Questions on a nanobody for an SCP2 domain

The target is an SCP2 domain-containing protein from Wenzhouxiangella marina.

Target sequence: MPSHFHPDKIRDINATVRYVITGQGVWNITVSGGRVIVDQSDRPADATITMSAEDFMGLQSGTLNPMTAFMAGRVAIQGDLDTVLRFQSVFGQ

Starting nanobody, numbered sequentially along the chain: QVKLQESGGGLVQPGGSLRLSCASSVPVSRILQMGWYRQAPGKQRELVAGILIDGITNYADSVKGRFTISRDDAKNTVFLQMNSLTTEDTAVYYCNALRIFNFLLGNYWGQGTQVTVSS

Predicted complex (target, then binder):
């Protein structure tokens, strides 16, 4: 079965996660009022996830194992970890 | 690892229409945002239209009312219907995808398809 986005999974979320790929850019993903907003502005976030462009490329190509990268601290997470886990659960399918 | 392939570009007369397609190697229903950007010679790449995972769309002011972005989940394809074309729409059009995967955000681009509006 194809999996797809379920709007009811985000109804009670009110948070922003900032994703930083050093050397590539910054993206803010906001969930509020059952809606998703993507922007690149400089604004506060409940959590920030940072990684290098090199590590990002390794993950894309399969030369860097995701579990290894996370356990080795190559993906930095600052702020509300529960929000990051919730975003991964909803969006990271 | 999102591979994007554009098609549907070409030469068209002013006032004409084209439909661009962007096929995705990953189900488009799992992609946070799909979009179309364009770059004319000597200009910066600019956003044309986007569609979010929840289906909400957005458009550049210069194309509102003329262009429509849509998504076909069964075909893993995003479309840009371009109507009432003018010479100012001449550009290479690029498909873009933002995807959250393994706690990370990926930003992926297609190779582009040329649209030329000329008499």

Every structure and binding effect here is computed, and none is measured.

Is p.Ser29Gly, in the nanobody's CDR1, an upgrade over the starting design? No, it is predicted to be a sideways move. Ser29 rests on target His4. Glycine only grazes that loop, but binder Arg30 takes up the contact, which may compensate. Binder Asp54 also loses its salt bridge to target Arg35, at no evident cost. The starting design remains the parent sequence, on which each step builds until a better one replaces it.

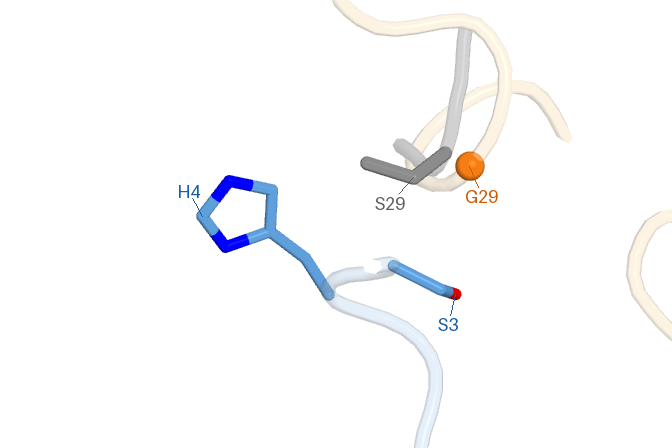
The p.Ser29Gly site, with the old side chain in grey, the new in orange and target Ser3 and His4 in blue. Dashes in these pictures mark polar contacts in a single prediction; the text goes by what most predictions agree on, which may be fewer bonds.

After p.Asp54Gly in CDR2, with p.Leu105Asn and p.Tyr108Met in CDR3, how well does this binder bind? Probably far less well: the prediction finds no dependable pose. In the parent sequence, Asp54 pairs with target Arg35, Tyr108 lies against target Gln60, and Leu105 covers target Tyr19, Trp27 and Ile29. Polar asparagine seems ill suited to that hydrophobic strand surface, though any of the three mutations could be responsible.

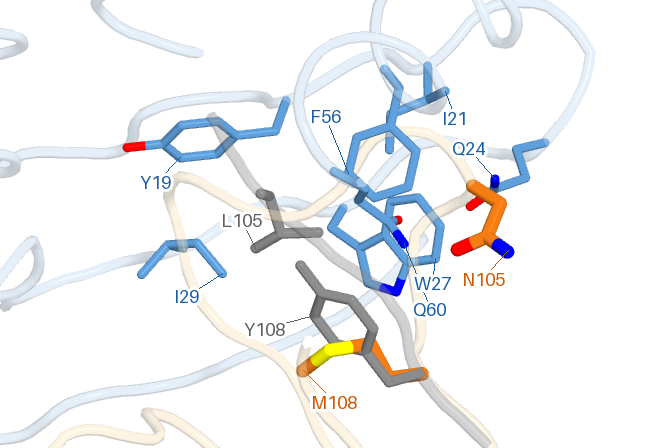
The p.Leu105Asn and p.Tyr108Met mutations laid onto the parent's pose, near target Tyr19, Trp27, Ile29 and Gln60.

How would you characterise the effect of p.Ser29His with CDR3's p.Leu98Ile? Strongly unfavourable in the prediction. Histidine brings a ring where serine meets target His4, while isoleucine moves the branch point of a side chain that leans on target Trp27. The variant has no reliable placement, so contacts cannot tell us which matters.

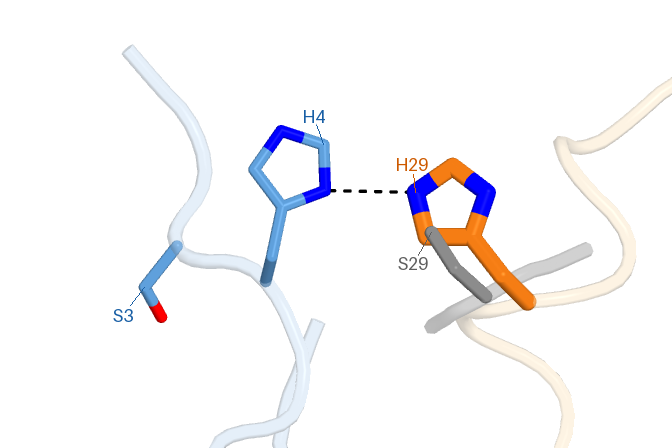
The p.Ser29His site, with target Ser3 and His4.

Are p.Arg99His and p.Leu105Val, both in CDR3, likely to strengthen binding? No, they are predicted to weaken it greatly, leaving the pose uncertain. Arg99 only brushes target Gln93, whereas Leu105 spans target Tyr19, Trp27 and Ile29. Valine may be too short for that job, although the histidine could also contribute.

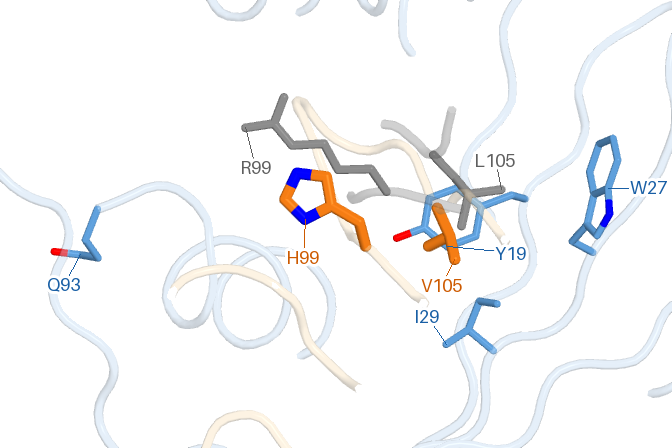
The p.Leu105Val and p.Arg99His sites, with target Tyr19, Trp27, Ile29 and Gln93.

Is p.Leu104Arg, in CDR3, an upgrade? No, predicted binding is about level, and the parent sequence stays. Leu104 sits against target Met51, Leu59 and Val75; arginine keeps the first two and trades Val75 for Phe56. Its long hydrocarbon stem can plausibly stand in for leucine despite the charged tip.

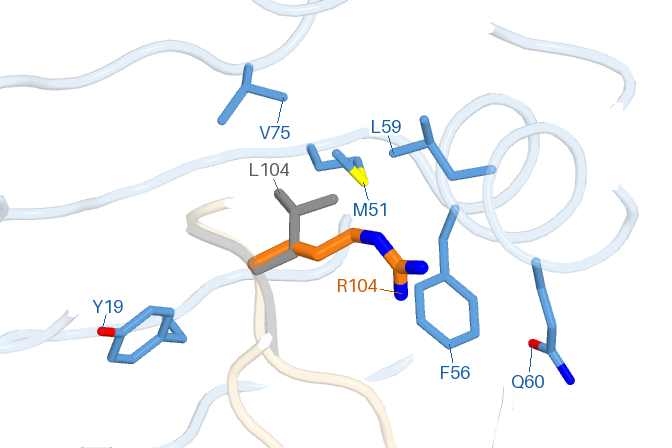
The p.Leu104Arg site, with target Met51, Phe56, Leu59 and Val75.

After p.Asp54Glu and CDR3's p.Phe103Tyr, how well does the nanobody bind? About as well as before, by prediction, so neither is kept. Glu54 gives up the salt bridge to target Arg35, but touches target Phe5 and hydrogen-bonds to the backbone of target Val36. Tyr103 preserves the ring and the backbone hydrogen bond to target Gln88, while exchanging target Leu85 for Pro66. Gains and losses appear to balance.

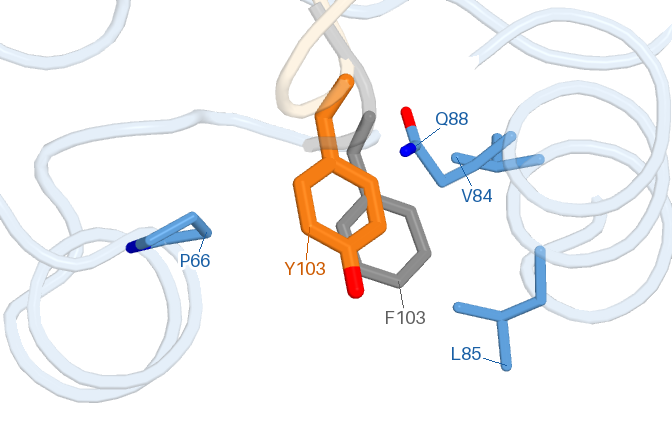
The p.Phe103Tyr site, with target Pro66, Val84, Leu85 and Gln88.

What is the effect of p.Ser29Arg with CDR3's p.Ile100Val? Unfavourable: predicted binding suffers. Arg29 still meets target His4. Ile100 reaches both Tyr19 on a target strand and Phe91 on a target helix, whereas valine keeps Phe91 and gains Gly92 but loses Tyr19. That shorter reach is a plausible cause, though the arginine cannot be excluded.

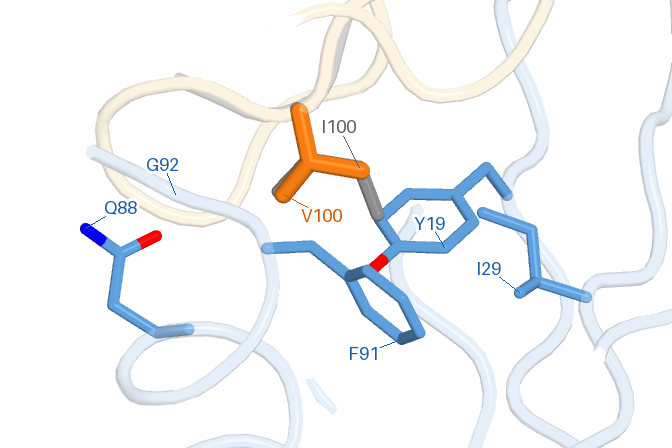
The p.Ile100Val site, with target Tyr19, Ile29, Phe91 and Gly92.

Are p.Phe101Ile and p.Asn102Ser, in CDR3, likely to strengthen binding? Yes, the prediction improves, and this becomes the parent sequence. Phe101 hardly reaches target Gln88, while isoleucine settles against target Leu59. Ser102 retains asparagine's contact with target Pro66 and adds a hydrogen bond to Gln88. Binder Phe103 and Leu104 now reach Pro66 too. Smaller side chains may seat the loop better against these helices, but the credit belongs to the pair.

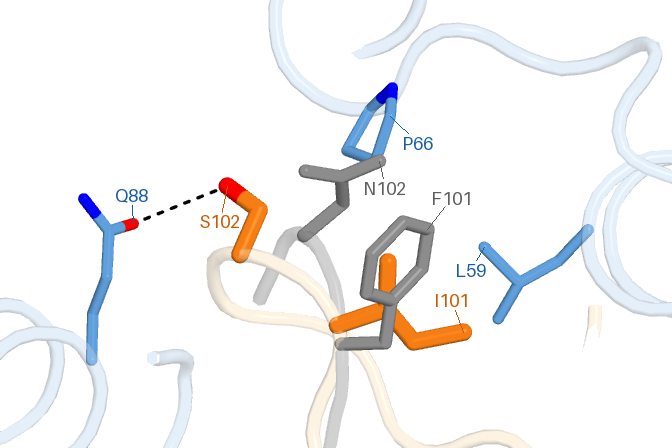
The p.Asn102Ser and p.Phe101Ile sites, with target Leu59, Pro66 and Gln88.

Is p.Ile100Thr with p.Ser102Asp an upgrade on the new parent sequence? No, it is a large predicted downgrade. Thr100 hydrogen-bonds to the backbone of target Phe91 but lets go of target Tyr19 and Gly92. Asp102 keeps serine's contacts with target Pro66 and Gln88, now carrying a charge. A new hydrogen bond may be poor payment for making a hydrophobic loop more polar.

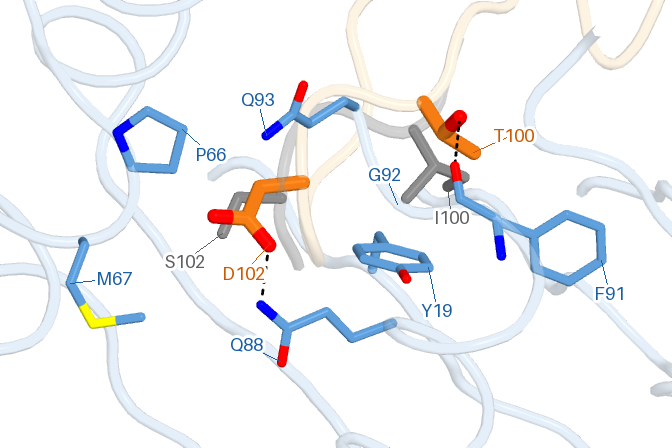
The p.Ile100Thr and p.Ser102Asp sites, with target Tyr19, Pro66, Gln88 and Phe91.

After p.Ser29Gly and p.Ile100Asn, how well does it bind? Far less well, according to the prediction, which cannot place it with confidence. Ser29 now only skims the target's N-terminal loop, and glycine there was neutral earlier. Suspicion therefore falls on asparagine, which puts an amide where Ile100 meets the rings of target Tyr19 and Phe91.

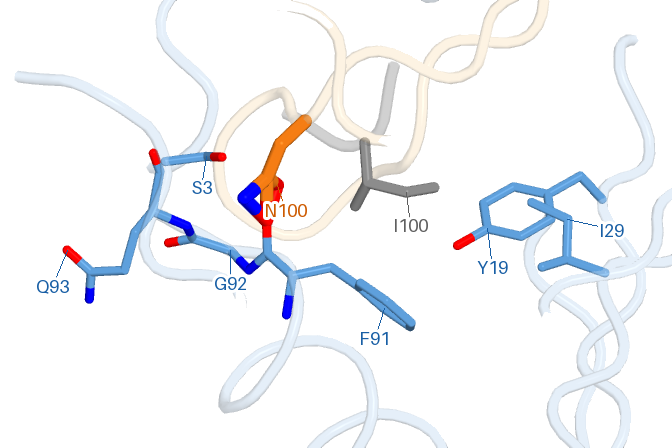
The p.Ile100Asn site, with target Tyr19, Ile29, Phe91 and Gly92.

How would you describe the effect of CDR2's p.Ile53Leu with p.Phe103Trp? Very unfavourable, with no convincing pose predicted. Ile53 touches target Phe5 and Phe91, while Phe103 nestles among target Pro66, Met67, Phe70, Ile77, Val84 and Gln88. Both replacements are hydrophobic, so shape is the likelier problem: tryptophan may overfill its site, or leucine may fit differently.

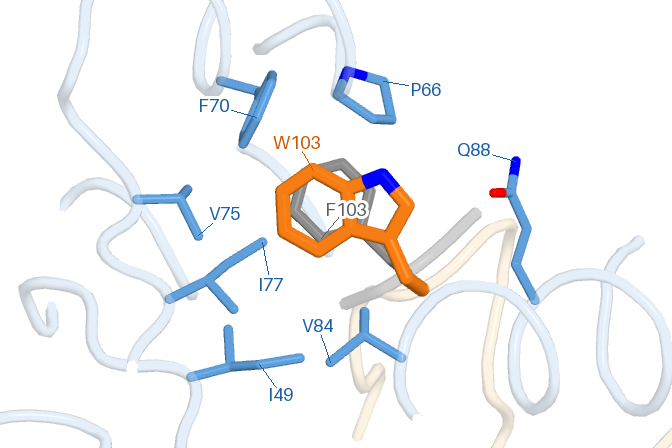
The p.Phe103Trp site, with target Pro66, Phe70, Ile77, Val84 and Gln88.

Are p.Ser102Glu, p.Leu104Trp and p.Gly106Ser, all in CDR3, likely to strengthen binding? No, they are expected to weaken it. Glu102 stays on target Pro66 and bonds to target Gln88 through backbone. Trp104 keeps target Met51, Leu59 and Val75 but loses Pro66, and Ser106, like glycine, makes only glancing contact. Binder Ile100 also leaves target Tyr19, suggesting that the combined bulk shifts the loop.

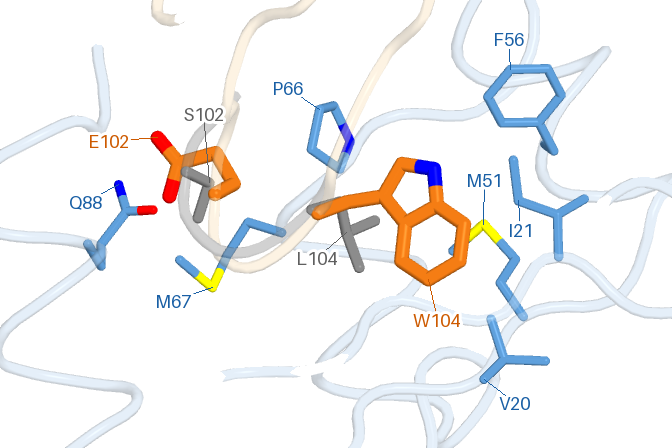
The p.Leu104Trp and p.Ser102Glu sites, with target Met51, Phe56, Pro66 and Gln88.

Is p.Ser102Ala an upgrade? Yes, it is predicted to be one, and it joins the parent sequence. Alanine forfeits serine's hydrogen bond to target Gln88, but touches target Met67 as well as Pro66. Next door, binder Phe103 gains a backbone hydrogen bond to target Tyr19. This mutation comes alone, so we can infer that a small nonpolar group suits this helix surface better than a hydroxyl.

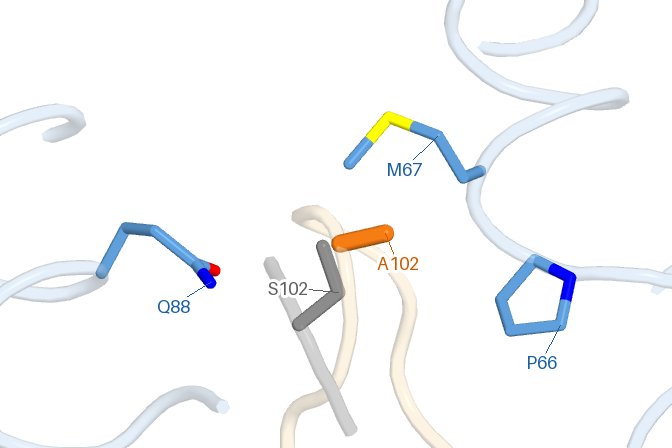
The p.Ser102Ala site, with target Pro66, Met67 and Gln88.

After p.Phe103Ser and p.Tyr108Thr, how well does this binder bind? Much less well, in the prediction. Serine keeps the backbone bond to target Gln88, but loses the one to Tyr19 and all of the ring's packing on target Phe70, Val84, Leu85 and Gln88. Thr108 scarcely reaches target Gln60, where tyrosine lies across both Leu59 and Gln60. Removing two rings probably leaves too much surface uncovered.

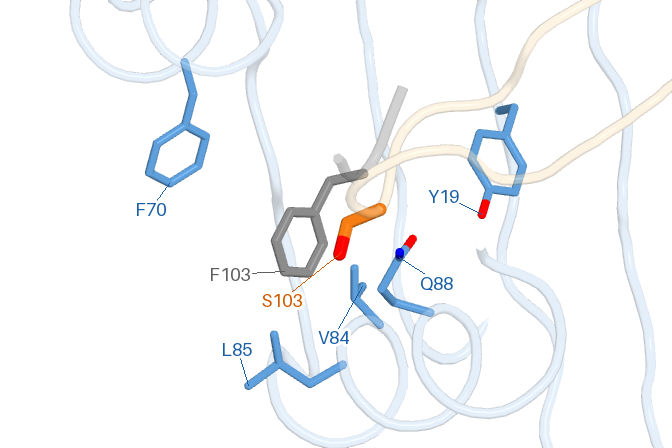
The p.Phe103Ser site, with target Tyr19, Phe70, Val84, Leu85 and Gln88.

What is the effect of p.Leu98Val with p.Phe103Leu? Sharply unfavourable: predicted binding suffers and no pose is trustworthy. Valine shortens the side chain facing target Trp27, and leucine replaces the flat ring among target Phe70, Val84 and Leu85. Hydrophobicity alone appears insufficient, though we cannot say which position objects.

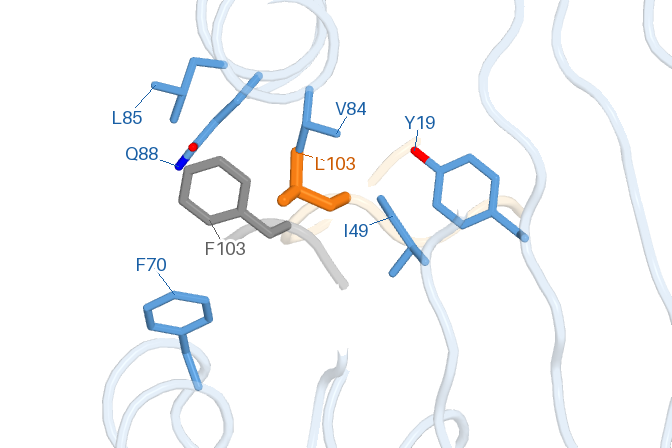
The p.Phe103Leu site, with target Phe70, Val84, Leu85 and Gln88.

Is p.Ile101Leu likely to strengthen binding? No, it is predicted to be neutral, so isoleucine stays. Leucine keeps target Pro66 and Gln93 while releasing target Leu59. This position seems to accept either branching pattern.

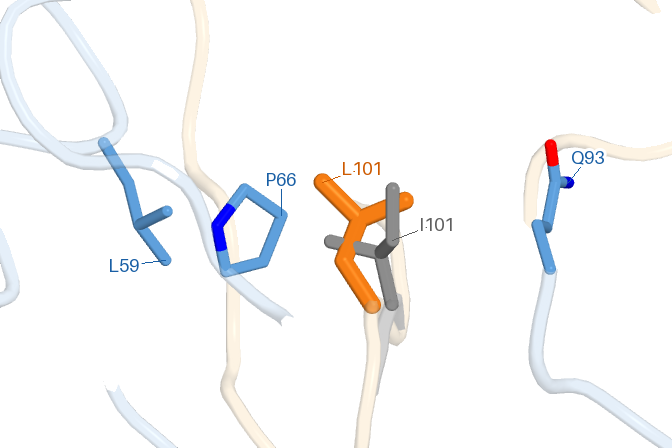
The p.Ile101Leu site, with target Leu59, Pro66 and Gln93.

Is the combination of CDR1's p.Arg30Ser with p.Ile53Val and p.Leu98Ala an upgrade? No, it is a steep predicted downgrade, without a credible pose. Each mutation shortens a contacting side chain: Arg30 on target Ser3, His4 and Gln93, Ile53 on target Phe5 and Phe91, and Leu98 on target Trp27. The losses may add up, and their shares are unknown.

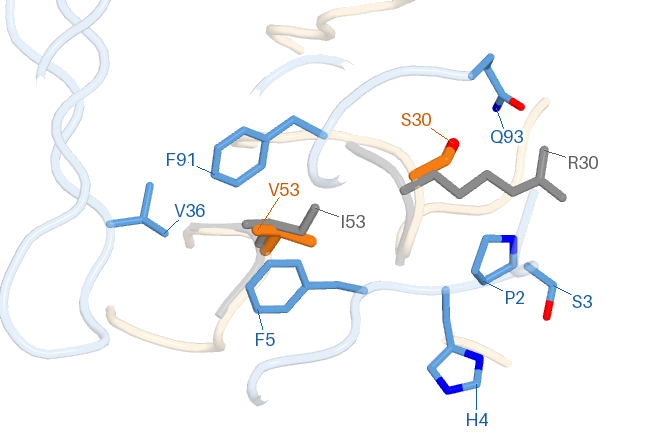
The p.Arg30Ser and p.Ile53Val mutations laid onto the parent's pose, near target His4, Phe5, Phe91 and Gln93.

After p.Gly106Asn, how well does the nanobody bind? Far less well, the prediction says. Asparagine presses on target Leu59, which glycine barely meets. Meanwhile binder Ile101 loses Leu59, Ile100 loses target Tyr19, and Leu98 loses target Trp27. Glycine probably provides room, or a backbone shape, that the rest of CDR3 depends on.

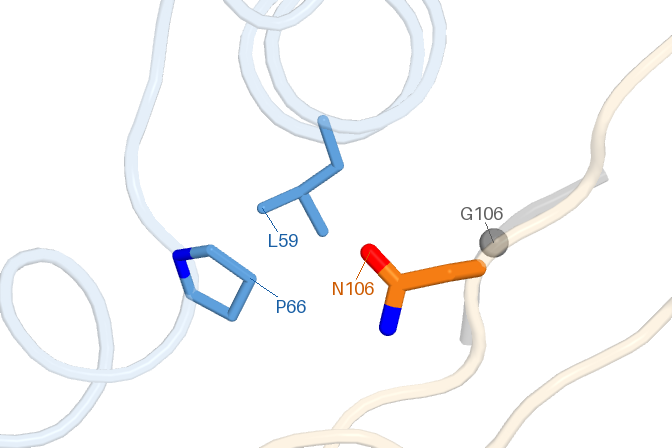
The p.Gly106Asn site, with target Leu59 and Pro66.

How would you characterise p.Leu52Thr and p.Ile56Thr in CDR2, together with p.Leu98Ile? Favourable: predicted binding improves, and all three are kept. Leu52 rests on target Val38, whereas threonine lies against target Val36 and hydrogen-bonds to its backbone. Thr56 eases off target Arg35, which binder Asp54 now packs against, and Ile98 only grazes target Trp27. The bond to the strand is a plausible source of the gain, though no mutation is isolated. Since Ile98 is tolerated here, His29 looks the likelier culprit in their earlier pairing.

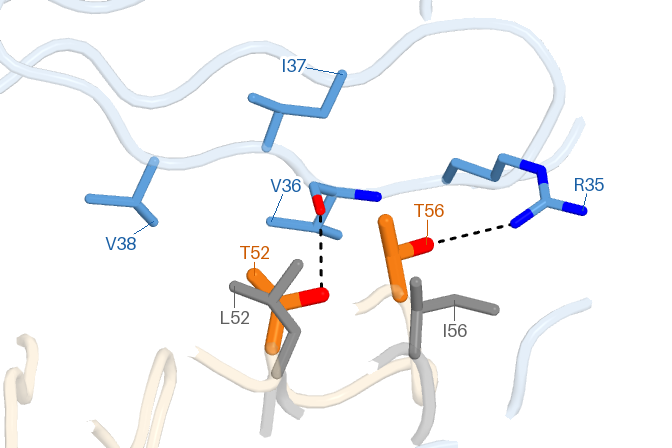
The p.Leu52Thr and p.Ile56Thr sites, with target Arg35, Val36, Ile37 and Val38.

That design is the best overall, with predicted binding far better than at the start and a confidently modelled interface. It carries p.Leu52Thr, p.Ile56Thr, p.Leu98Ile, p.Phe101Ile and p.Asn102Ala.

Final sequence: QVKLQESGGGLVQPGGSLRLSCASSVPVSRILQMGWYRQAPGKQRELVAGITIDGTTNYADSVKGRFTISRDDAKNTVFLQMNSLTTEDTAVYYCNAIRIIAFLLGNYWGQGTQVTVSS

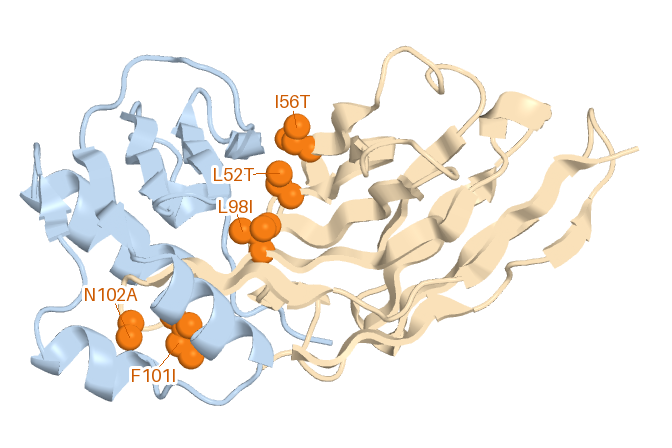
The final complex, with the target pale blue, the binder pale orange and side chains that differ from the start as orange spheres.

So what does this target want from a binder? The predictions favour a largely hydrophobic CDR3 lying between its strands and helices. Binder position 100 prefers isoleucine, spanning target Tyr19 and Phe91. Position 103 suits a phenylalanine-sized ring against target Phe70, Val84 and Leu85, with backbone bonds to Tyr19 and Gln88. Leu105 covers target Tyr19 and Trp27, and Tyr108 rests on target Gln60. Around these, the predictions favour isoleucine or leucine at 101, alanine at 102 and glycine at 106, while 104 accepts leucine or arginine.

Outside CDR3, the favoured design sets binder Leu32 and Ile53 against target Phe91, and uses Thr52 and Asp54 to hydrogen-bond to the backbone of target Val36. The salt bridge to target Arg35 appears dispensable.

The clearest thing to avoid is asparagine at binder position 106. The predictions also discourage shorter or polar side chains at 100 and 105, acidic ones at 102, and losing or greatly enlarging the ring at 103, although those warnings come from steps with several mutations at once.